# Reshaping a Minibinder for Methionyl-tRNA Synthetase

The target comes from the beta subunit of a Microgenomates group methionyl-tRNA synthetase: MDTVTFQEFQKLNIRVGTIKHVSLPEGSEKLYRLKVDCGEEWGVRIVFAGIKNFYSQEELMGKQIVVLVNLASKKFFNEESGGMLLAADEDGRPIFLQPEKPVKNGVKVR

The starting binder has 74 residues in three helices: DPLSLEEFLELMREYAEKTMRRVEEEGKDDPEKAAEILRRALRVSKVYIEVYKEGGPKGNGKEIRDNLKQLIKN

Predicted complex (target, then binder):
Amino acid sequence: MDTVTFQEFQKLNIRVGTIKHVSLPEGSEKLYRLKVDCGEEWGVRIVFAGIKNFYSQEELMGKQIVVLVNLASKKFFNEESGGMLLAADEDGRPIFLQPEKPVKNGVKVR
Amino acid sequence: DPLSLEEFLELMREYAEKTMRRVEEEGKDDPEKAAEILRRALRVSKVYIEVYKEGGPKGNGKEIRDNLKQLIKN
């Protein structure tokens, strides 16, 4: 198992954001397109997540989630992704990581 | 696609009415279920109010309209 230095971990820009919009891109079976408000400094981030089979739009709206905002961008449905949500992977079932209490959008996770 | 304040308020009213029907039907004699339905709807409603306030009639209107109609329909 490879170890990670503290300096390597510090390269990750991990923020709390609030889901403000959920849609299913045309032709998508499993990917939701999320707009996640990561605060004034980090802005609204477009995040694609394969969670459609586990969550309804209503369940997701307004939830605070944990987002890696400096992941190298990748295109989904001809649109650039602005981050990746972090979730516990319980045998392929994604369980969101969330702050214990509501926090300001954009606070750093360290 | 602009979303007038009048249309926005009408959609919010319809969502609230659907929520109350769900509370009555699915939450009957089940206070925990009723509370969950209400808590979720309040969270969703708060988000749409804030997004509409930030963008006004010309911002995010299509997204708000589409999502609220989906929630009301389902």

The site on the target joins a helical stretch, Gln57, Glu58 and Glu59, to the loop residue Met61 and to strand residues that include Lys20, His21, Lys35, Gly62 and Lys63. All the structures and binding effects described here are computed, not measured.

Each round makes one or two substitutions in the parent sequence, the best design so far. They carry forward only if the variant ranks better.

## Around the target's Met61 and Glu58

What happens with V47M and Y48M? Both original residues, in the binder's second helix, rest against the target's Met61, and Val47 also meets its Lys20. The variant ranks far worse, with no reliable bound arrangement. Long, flexible methionines may fit this surface poorly, though the round cannot tell us which one matters.

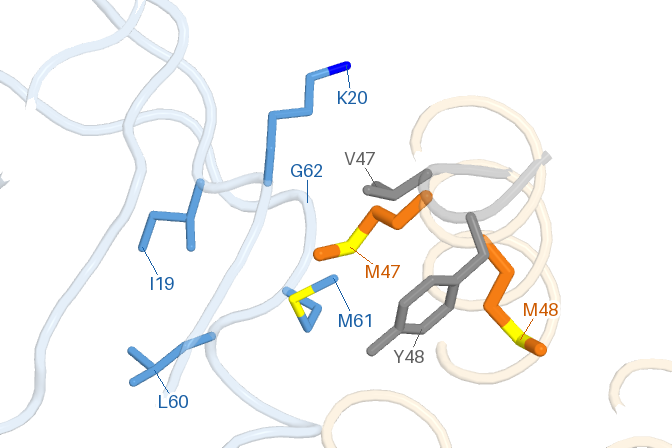
V47M and Y48M are overlaid on the parent pose, with old side chains gray, new ones orange, and target residues, including Lys20 and Met61, blue. Throughout, dashed lines are the polar contacts of just the one model drawn; the description keeps to bonds found in a majority of the models.

How about V44I with N60Y? The binder's Val44 lies against target Glu58, while its Asn60 only grazes target Lys35. Predicted binding is greatly reduced, and the binder's placement becomes uncertain. Both side chains grow, so crowding is one possible cause.

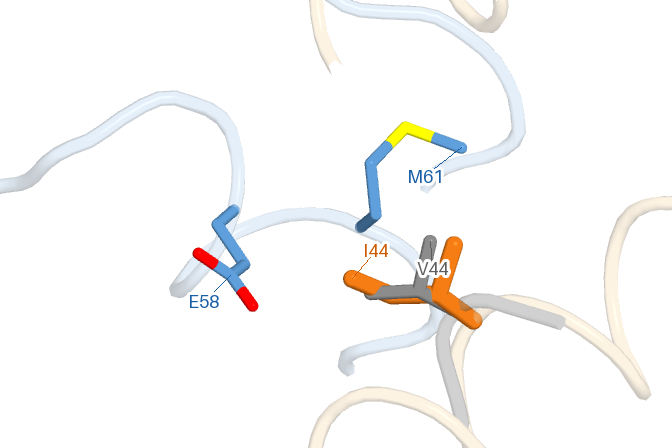
V44I is shown beside the target's Glu58 and Met61.

What if Y48M comes with Q70D? Binder Tyr48 contacts target Met61, and binder Gln70 brushes target Gln57. The calculation strongly disfavors the pair and yields no dependable complex. The cost could lie in the lost aromatic ring, in a new negative charge near an acidic helix, or in both.

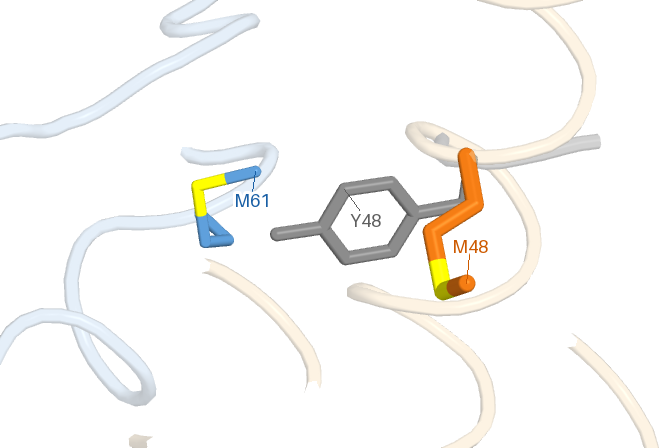
Y48M appears next to target Met61.

What do R40E and V47S do together? The binder's Arg40 lies along target Glu58 and Glu59, forming a salt bridge with the latter, and its Val47 covers target Lys20 and Met61. This variant ranks worse, and its contacts cannot be assigned with confidence. Plausibly, glutamate repels the target's acids while serine gives up nonpolar contact.

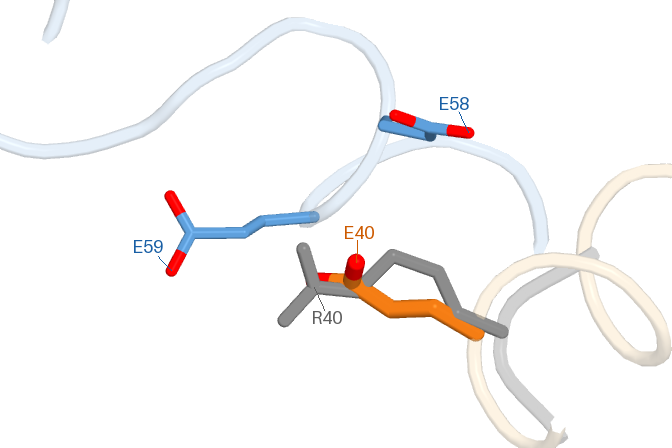
R40E is drawn with the target's Glu58 and Glu59.

And Y15R with R43W? Binder Tyr15 hydrogen-bonds to target Glu58, while binder Arg43 bonds to the target backbone at Glu58, Glu59 and Met61. The pair is predicted to destabilize the complex greatly, leaving no convincing pose. Tryptophan cannot reproduce arginine's fan of hydrogen-bond donors, which may be part of the reason.

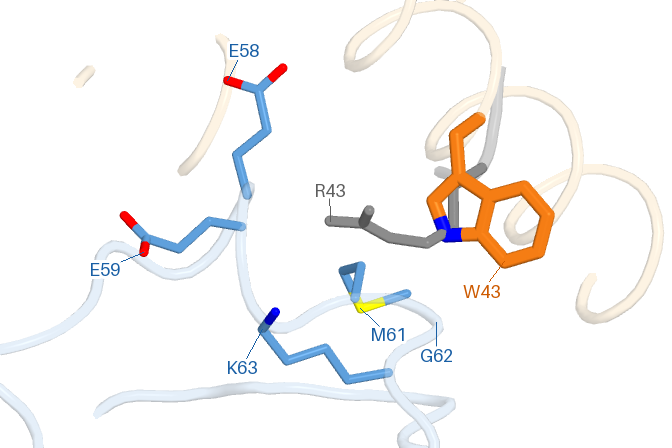
R43W is shown with target Glu58, Glu59, Met61, Gly62 and Lys63.

## The target's Lys20, His21 and Gln57

What follows from V51N and N67D? The binder's Val51 touches target Lys20, and its Asn67 hydrogen-bonds to the target's His21 and Val22 backbone. Predicted binding is improved, and both substitutions enter the parent sequence. Asn51 now bonds to the backbone and side chain of Lys20, Asp67 bonds to target His21 and Gln57, and binder Arg43 gains contact with target Lys63. Better polar pairing may explain the gain, but neither substitution can claim it alone.

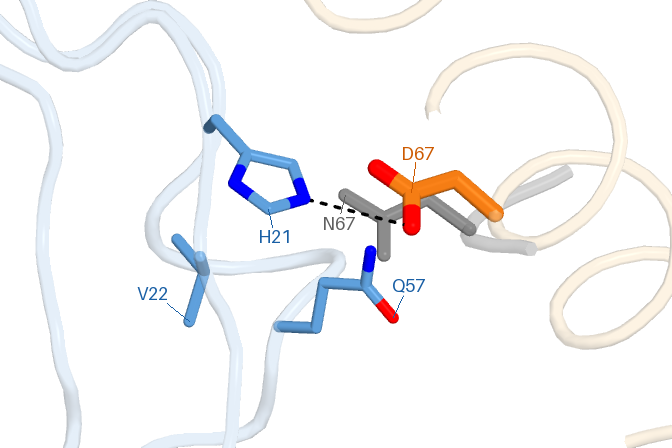
N67D appears among the target's His21, Val22 and Gln57.

How does Y15K fare alongside the reversal D67N? Binder Tyr15 leans on and bonds to target Glu58, and Asp67 holds the bonds just described. The variant ranks worse. Lys15 makes a salt bridge with Glu58 and Asn67 returns to the target's Val22 backbone, but binder positions 48 and 67 both lose hydrogen bonds to target Gln57. The new charge pair apparently does not cover the losses.

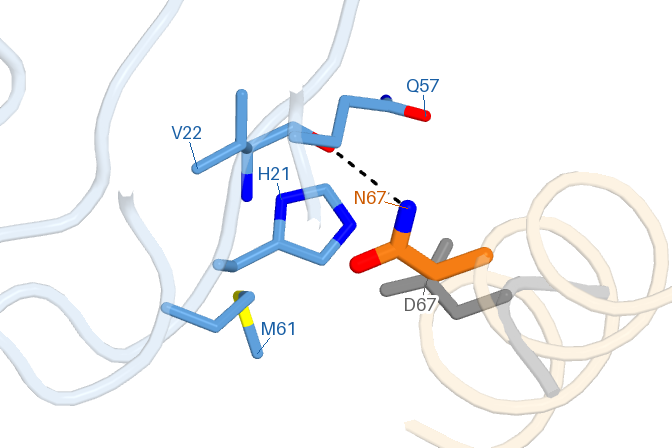
D67N is drawn with target His21, Val22, Gln57 and Met61.

What does L71F do alone? Leu71, in the binder's third helix, sits against target Glu58. The substitution is predicted to stabilize the complex and joins the parent sequence. Phe71 reaches target Gln57 as well as Glu58, binder Val47 gains target Gly62, and binder Gln70 bonds to Gln57. The broader contact seems to outweigh hydrogen bonds lost elsewhere, including that from binder Asp67 to target His21.

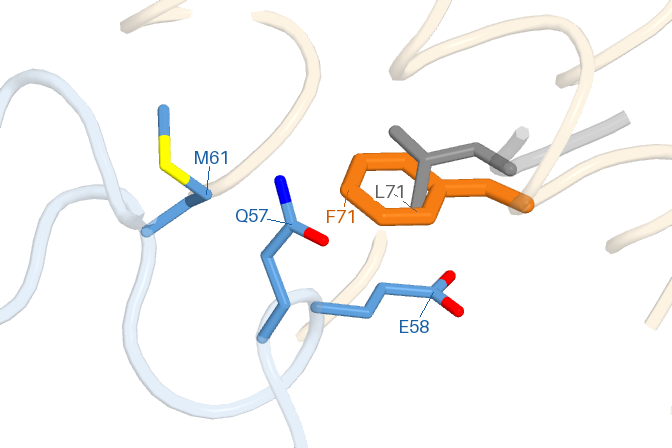
L71F is shown beside the target's Gln57, Glu58 and Met61.

## The target's acidic pair and neighboring backbone

What would you expect from R40I? In this parent, binder Arg40 rests on target Glu59. Predicted binding is reduced. Isoleucine touches both Glu58 and Glu59, yet other contacts disappear, including the salt bridge from binder Arg22 to Glu58. A positive side chain probably suits this acidic patch better than a nonpolar one.

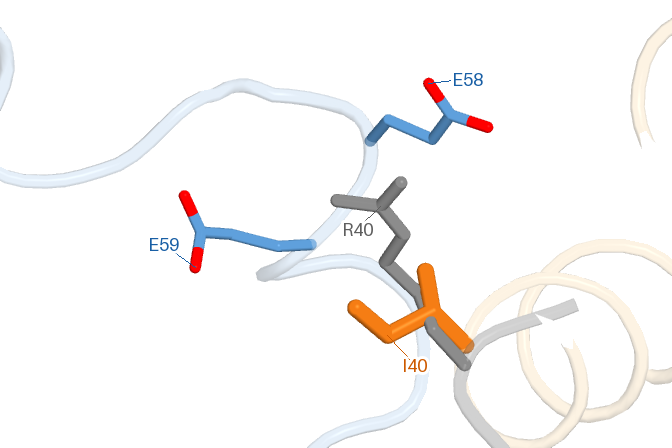
R40I appears with target Glu58 and Glu59.

What about R43E, one helical turn along? Binder Arg43 bonds to the target backbone at Glu59 and Met61 and lies against its Gly62 and the similarly charged Lys63. The calculation strongly disfavors the change. Glu43 scarcely reaches Gly62, and binder Arg40 takes over the backbone bonds without rescuing the design. Donating hydrogen bonds from position 43, which a glutamate side chain cannot do, appears to matter more than relieving repulsion from Lys63.

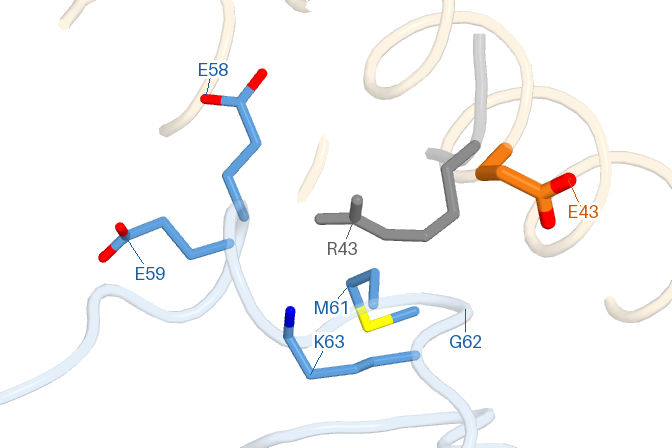
R43E is drawn near the target's Glu59, Met61, Gly62 and Lys63.

Where do V47D and N51I lead? Binder Val47 contacts target Lys20, Met61 and Gly62, while binder Asn51 bonds to Lys20. The variant ranks far worse and cannot be placed reliably. Burying a charge against methionine is probably costly, and isoleucine's side chain offers no hydrogen bonds.

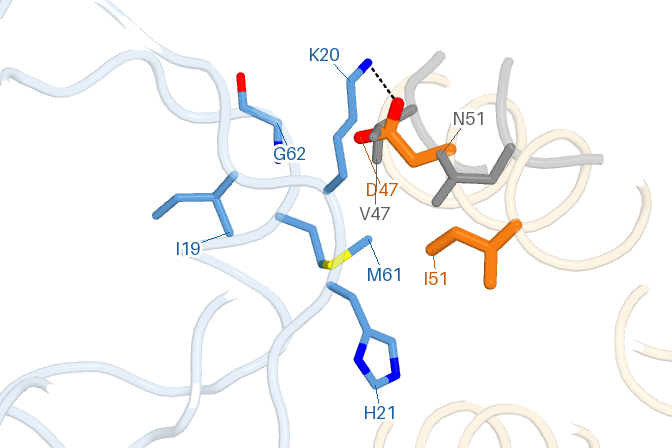
V47D and N51I are shown with target residues including Lys20, Met61 and Gly62.

What if R43W is paired with E63F? Binder Arg43 holds the target backbone, and binder Glu63 touches target His21 and forms a salt bridge with target Lys35. Predicted binding is sharply reduced, and no clear docking arrangement emerges. Both aromatic residues remove polar partners, so either could be responsible.

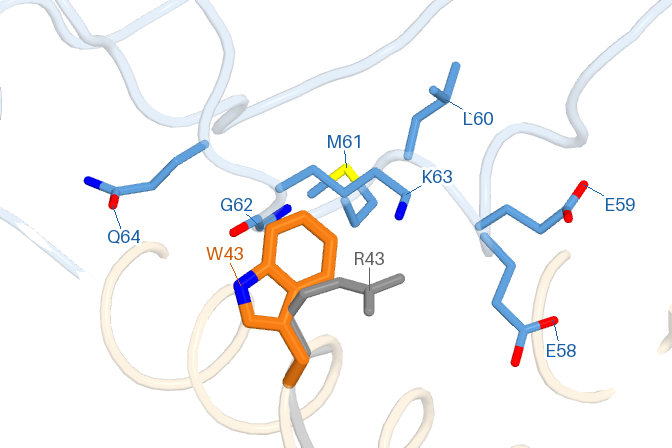
R43W is overlaid on the parent pose beside target residues Glu58 through Gln64.

How do V47W and Q70Y compare with the parent? The binder's Val47 sits among target Lys20, Met61 and Gly62, and its Gln70 bonds to target Gln57. They rank far worse, without a trustworthy model of the complex. Tryptophan may be too large for valine's space, though tyrosine could contribute.

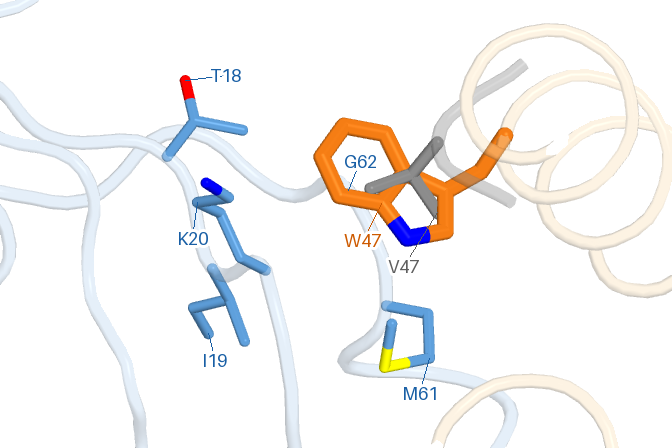
V47W appears with the target's Thr18, Ile19, Lys20, Met61 and Gly62.

## Between the target's Gln57 and Met61

What comes of D67H with F71R? Binder Asp67 bonds to target Gln57, and binder Phe71 lies across Gln57 and Glu58. The pair is predicted to destabilize the complex severely, and its geometry is unresolved. Arginine might seem a natural partner for Glu58, but any attraction apparently fails to offset losing the ring, the aspartate or both.

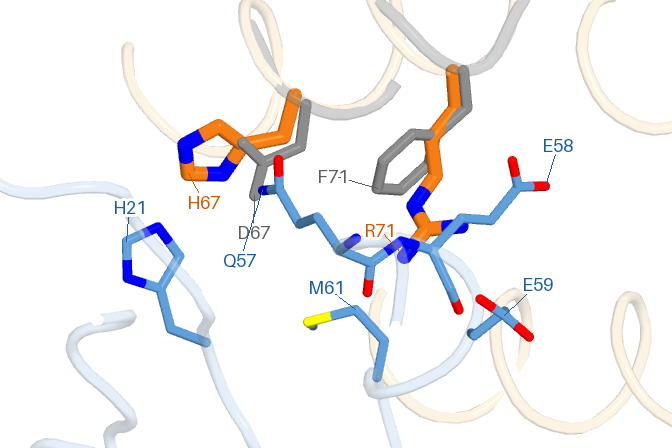
F71R and D67H are overlaid on the parent pose near target His21, Gln57 and Glu58.

What does Y48M do by itself? Binder Tyr48 still rests on target Met61. Predicted binding is essentially unchanged, so the parent sequence stays. Met48 makes only glancing contact, but binder Phe71 now meets Met61 and may compensate. This casts suspicion on the earlier companions V47M and Q70D, although those rounds lacked Phe71.

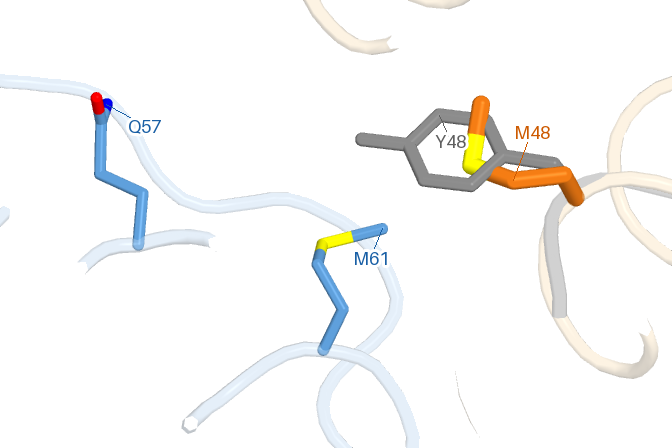
Y48M is drawn beside the target's Gln57 and Met61.

And L9R together with Q70H? Binder Leu9 has no lasting contact with the target, while binder Gln70 bonds to target Gln57. The calculation favors this variant, which becomes the parent sequence. Arg9 makes no consistent target contact either, and His70 merely skims Gln57. The contacts do not explain the improvement.

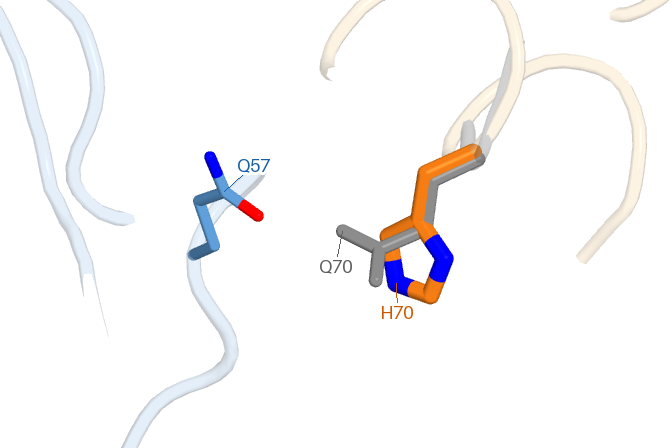
Q70H is shown next to target Gln57.

## Across the target's strands and loop

What is the effect of R43D with N51Y? Both binder residues bond to the target backbone, Arg43 at Glu59 and Met61, and Asn51 at Lys20. The variant ranks far worse, with no credible bound pose. An acid at position 43 is the likely problem, given R43E, but tyrosine's share is unknown.

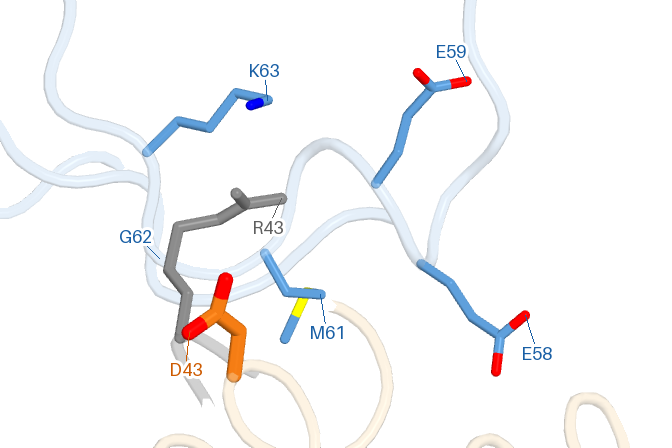
R43D appears with target Glu58, Glu59, Met61, Gly62 and Lys63.

What about N51D and D66E? Binder Asn51 bonds to target Lys20, and binder Asp66 has no regular partner on the target. Predicted binding is about the same, and neither substitution is kept. Neither new residue holds a steady target contact, suggesting that Asn51's bonds are dispensable here, or that looser attraction to the lysine offsets their loss.

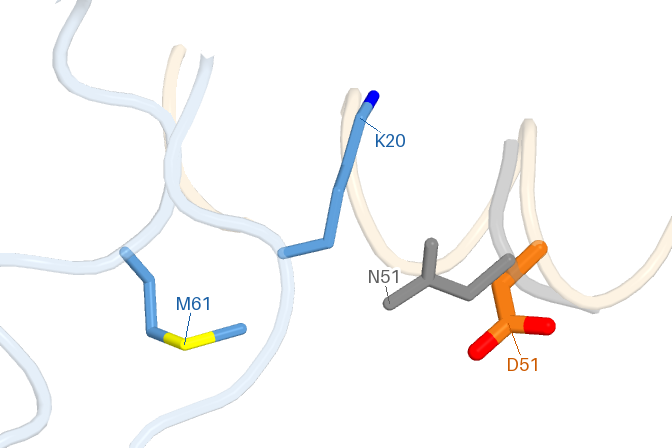
N51D is drawn with the target's Lys20 and Met61.

How does Y48M combine with D67N? Binder Tyr48 touches target Met61, and binder Asp67 bonds to target Gln57. The variant ranks about level with the parent sequence, which is retained. Met48 hardly meets Met61, Asn67 bonds to the target's Val22 backbone, and the binder's His70 and Phe71 settle against Gln57 and Met61, respectively. The exchanged contacts seem to balance.

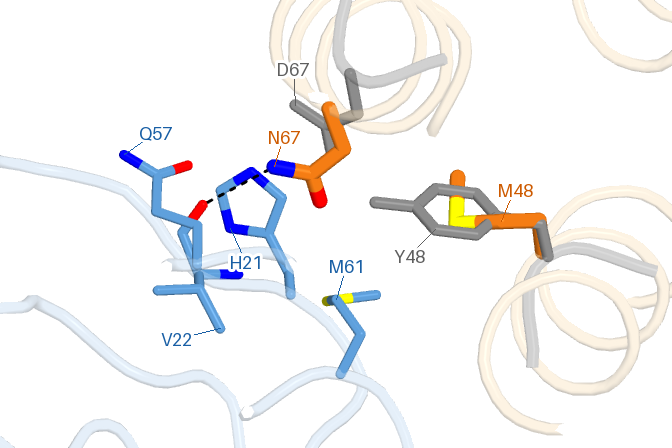
D67N and Y48M are shown with target His21, Val22, Gln57 and Met61.

## The whole interface

The best design carries L9R, V51N, N67D, Q70H and L71F, and ranks far better than the start, with a confidently predicted interface: DPLSLEEFRELMREYAEKTMRRVEEEGKDDPEKAAEILRRALRVSKVYIENYKEGGPKGNGKEIRDDLKHFIKN

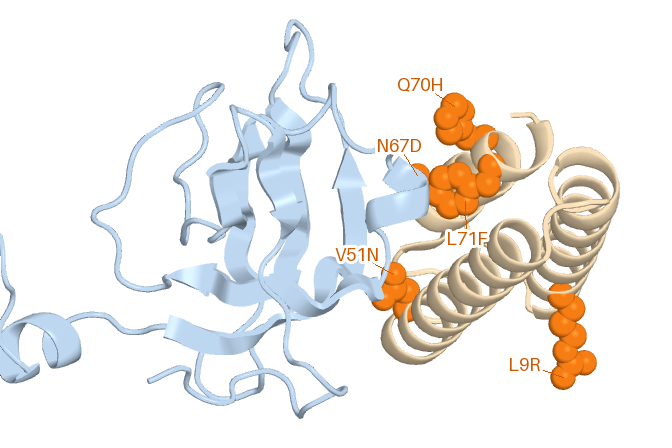
The final complex has the target in pale blue, the binder in pale orange, and side chains that differ from the start as orange spheres.

So what does this target want? At the center, the predictions favor arginine at binder position 43, donating hydrogen bonds to the target backbone, and a compact, nonpolar valine at 47 against target Lys20, Met61 and Gly62. The case for valine is less direct, since every replacement comes with a second substitution.

Around the target's Glu58, the favored binder keeps Tyr15 for a hydrogen bond, Arg22 for a salt bridge, and Arg40 and Val44 for close contact. Phenylalanine outranks leucine at 71, where it also covers target Gln57. Along the strands, the binder's Glu50 and Glu54 pair with target Lys20, and its Glu63 with target Lys35.

The calculation allows some latitude: tyrosine or methionine at binder position 48 in designs with Phe71, and asparagine or aspartate at 51 and 67 in the later combinations. It argues most directly against an acid at 43 or isoleucine at 40, and, from paired substitutions only, against tryptophan at 43 and bulky or polar residues at 47.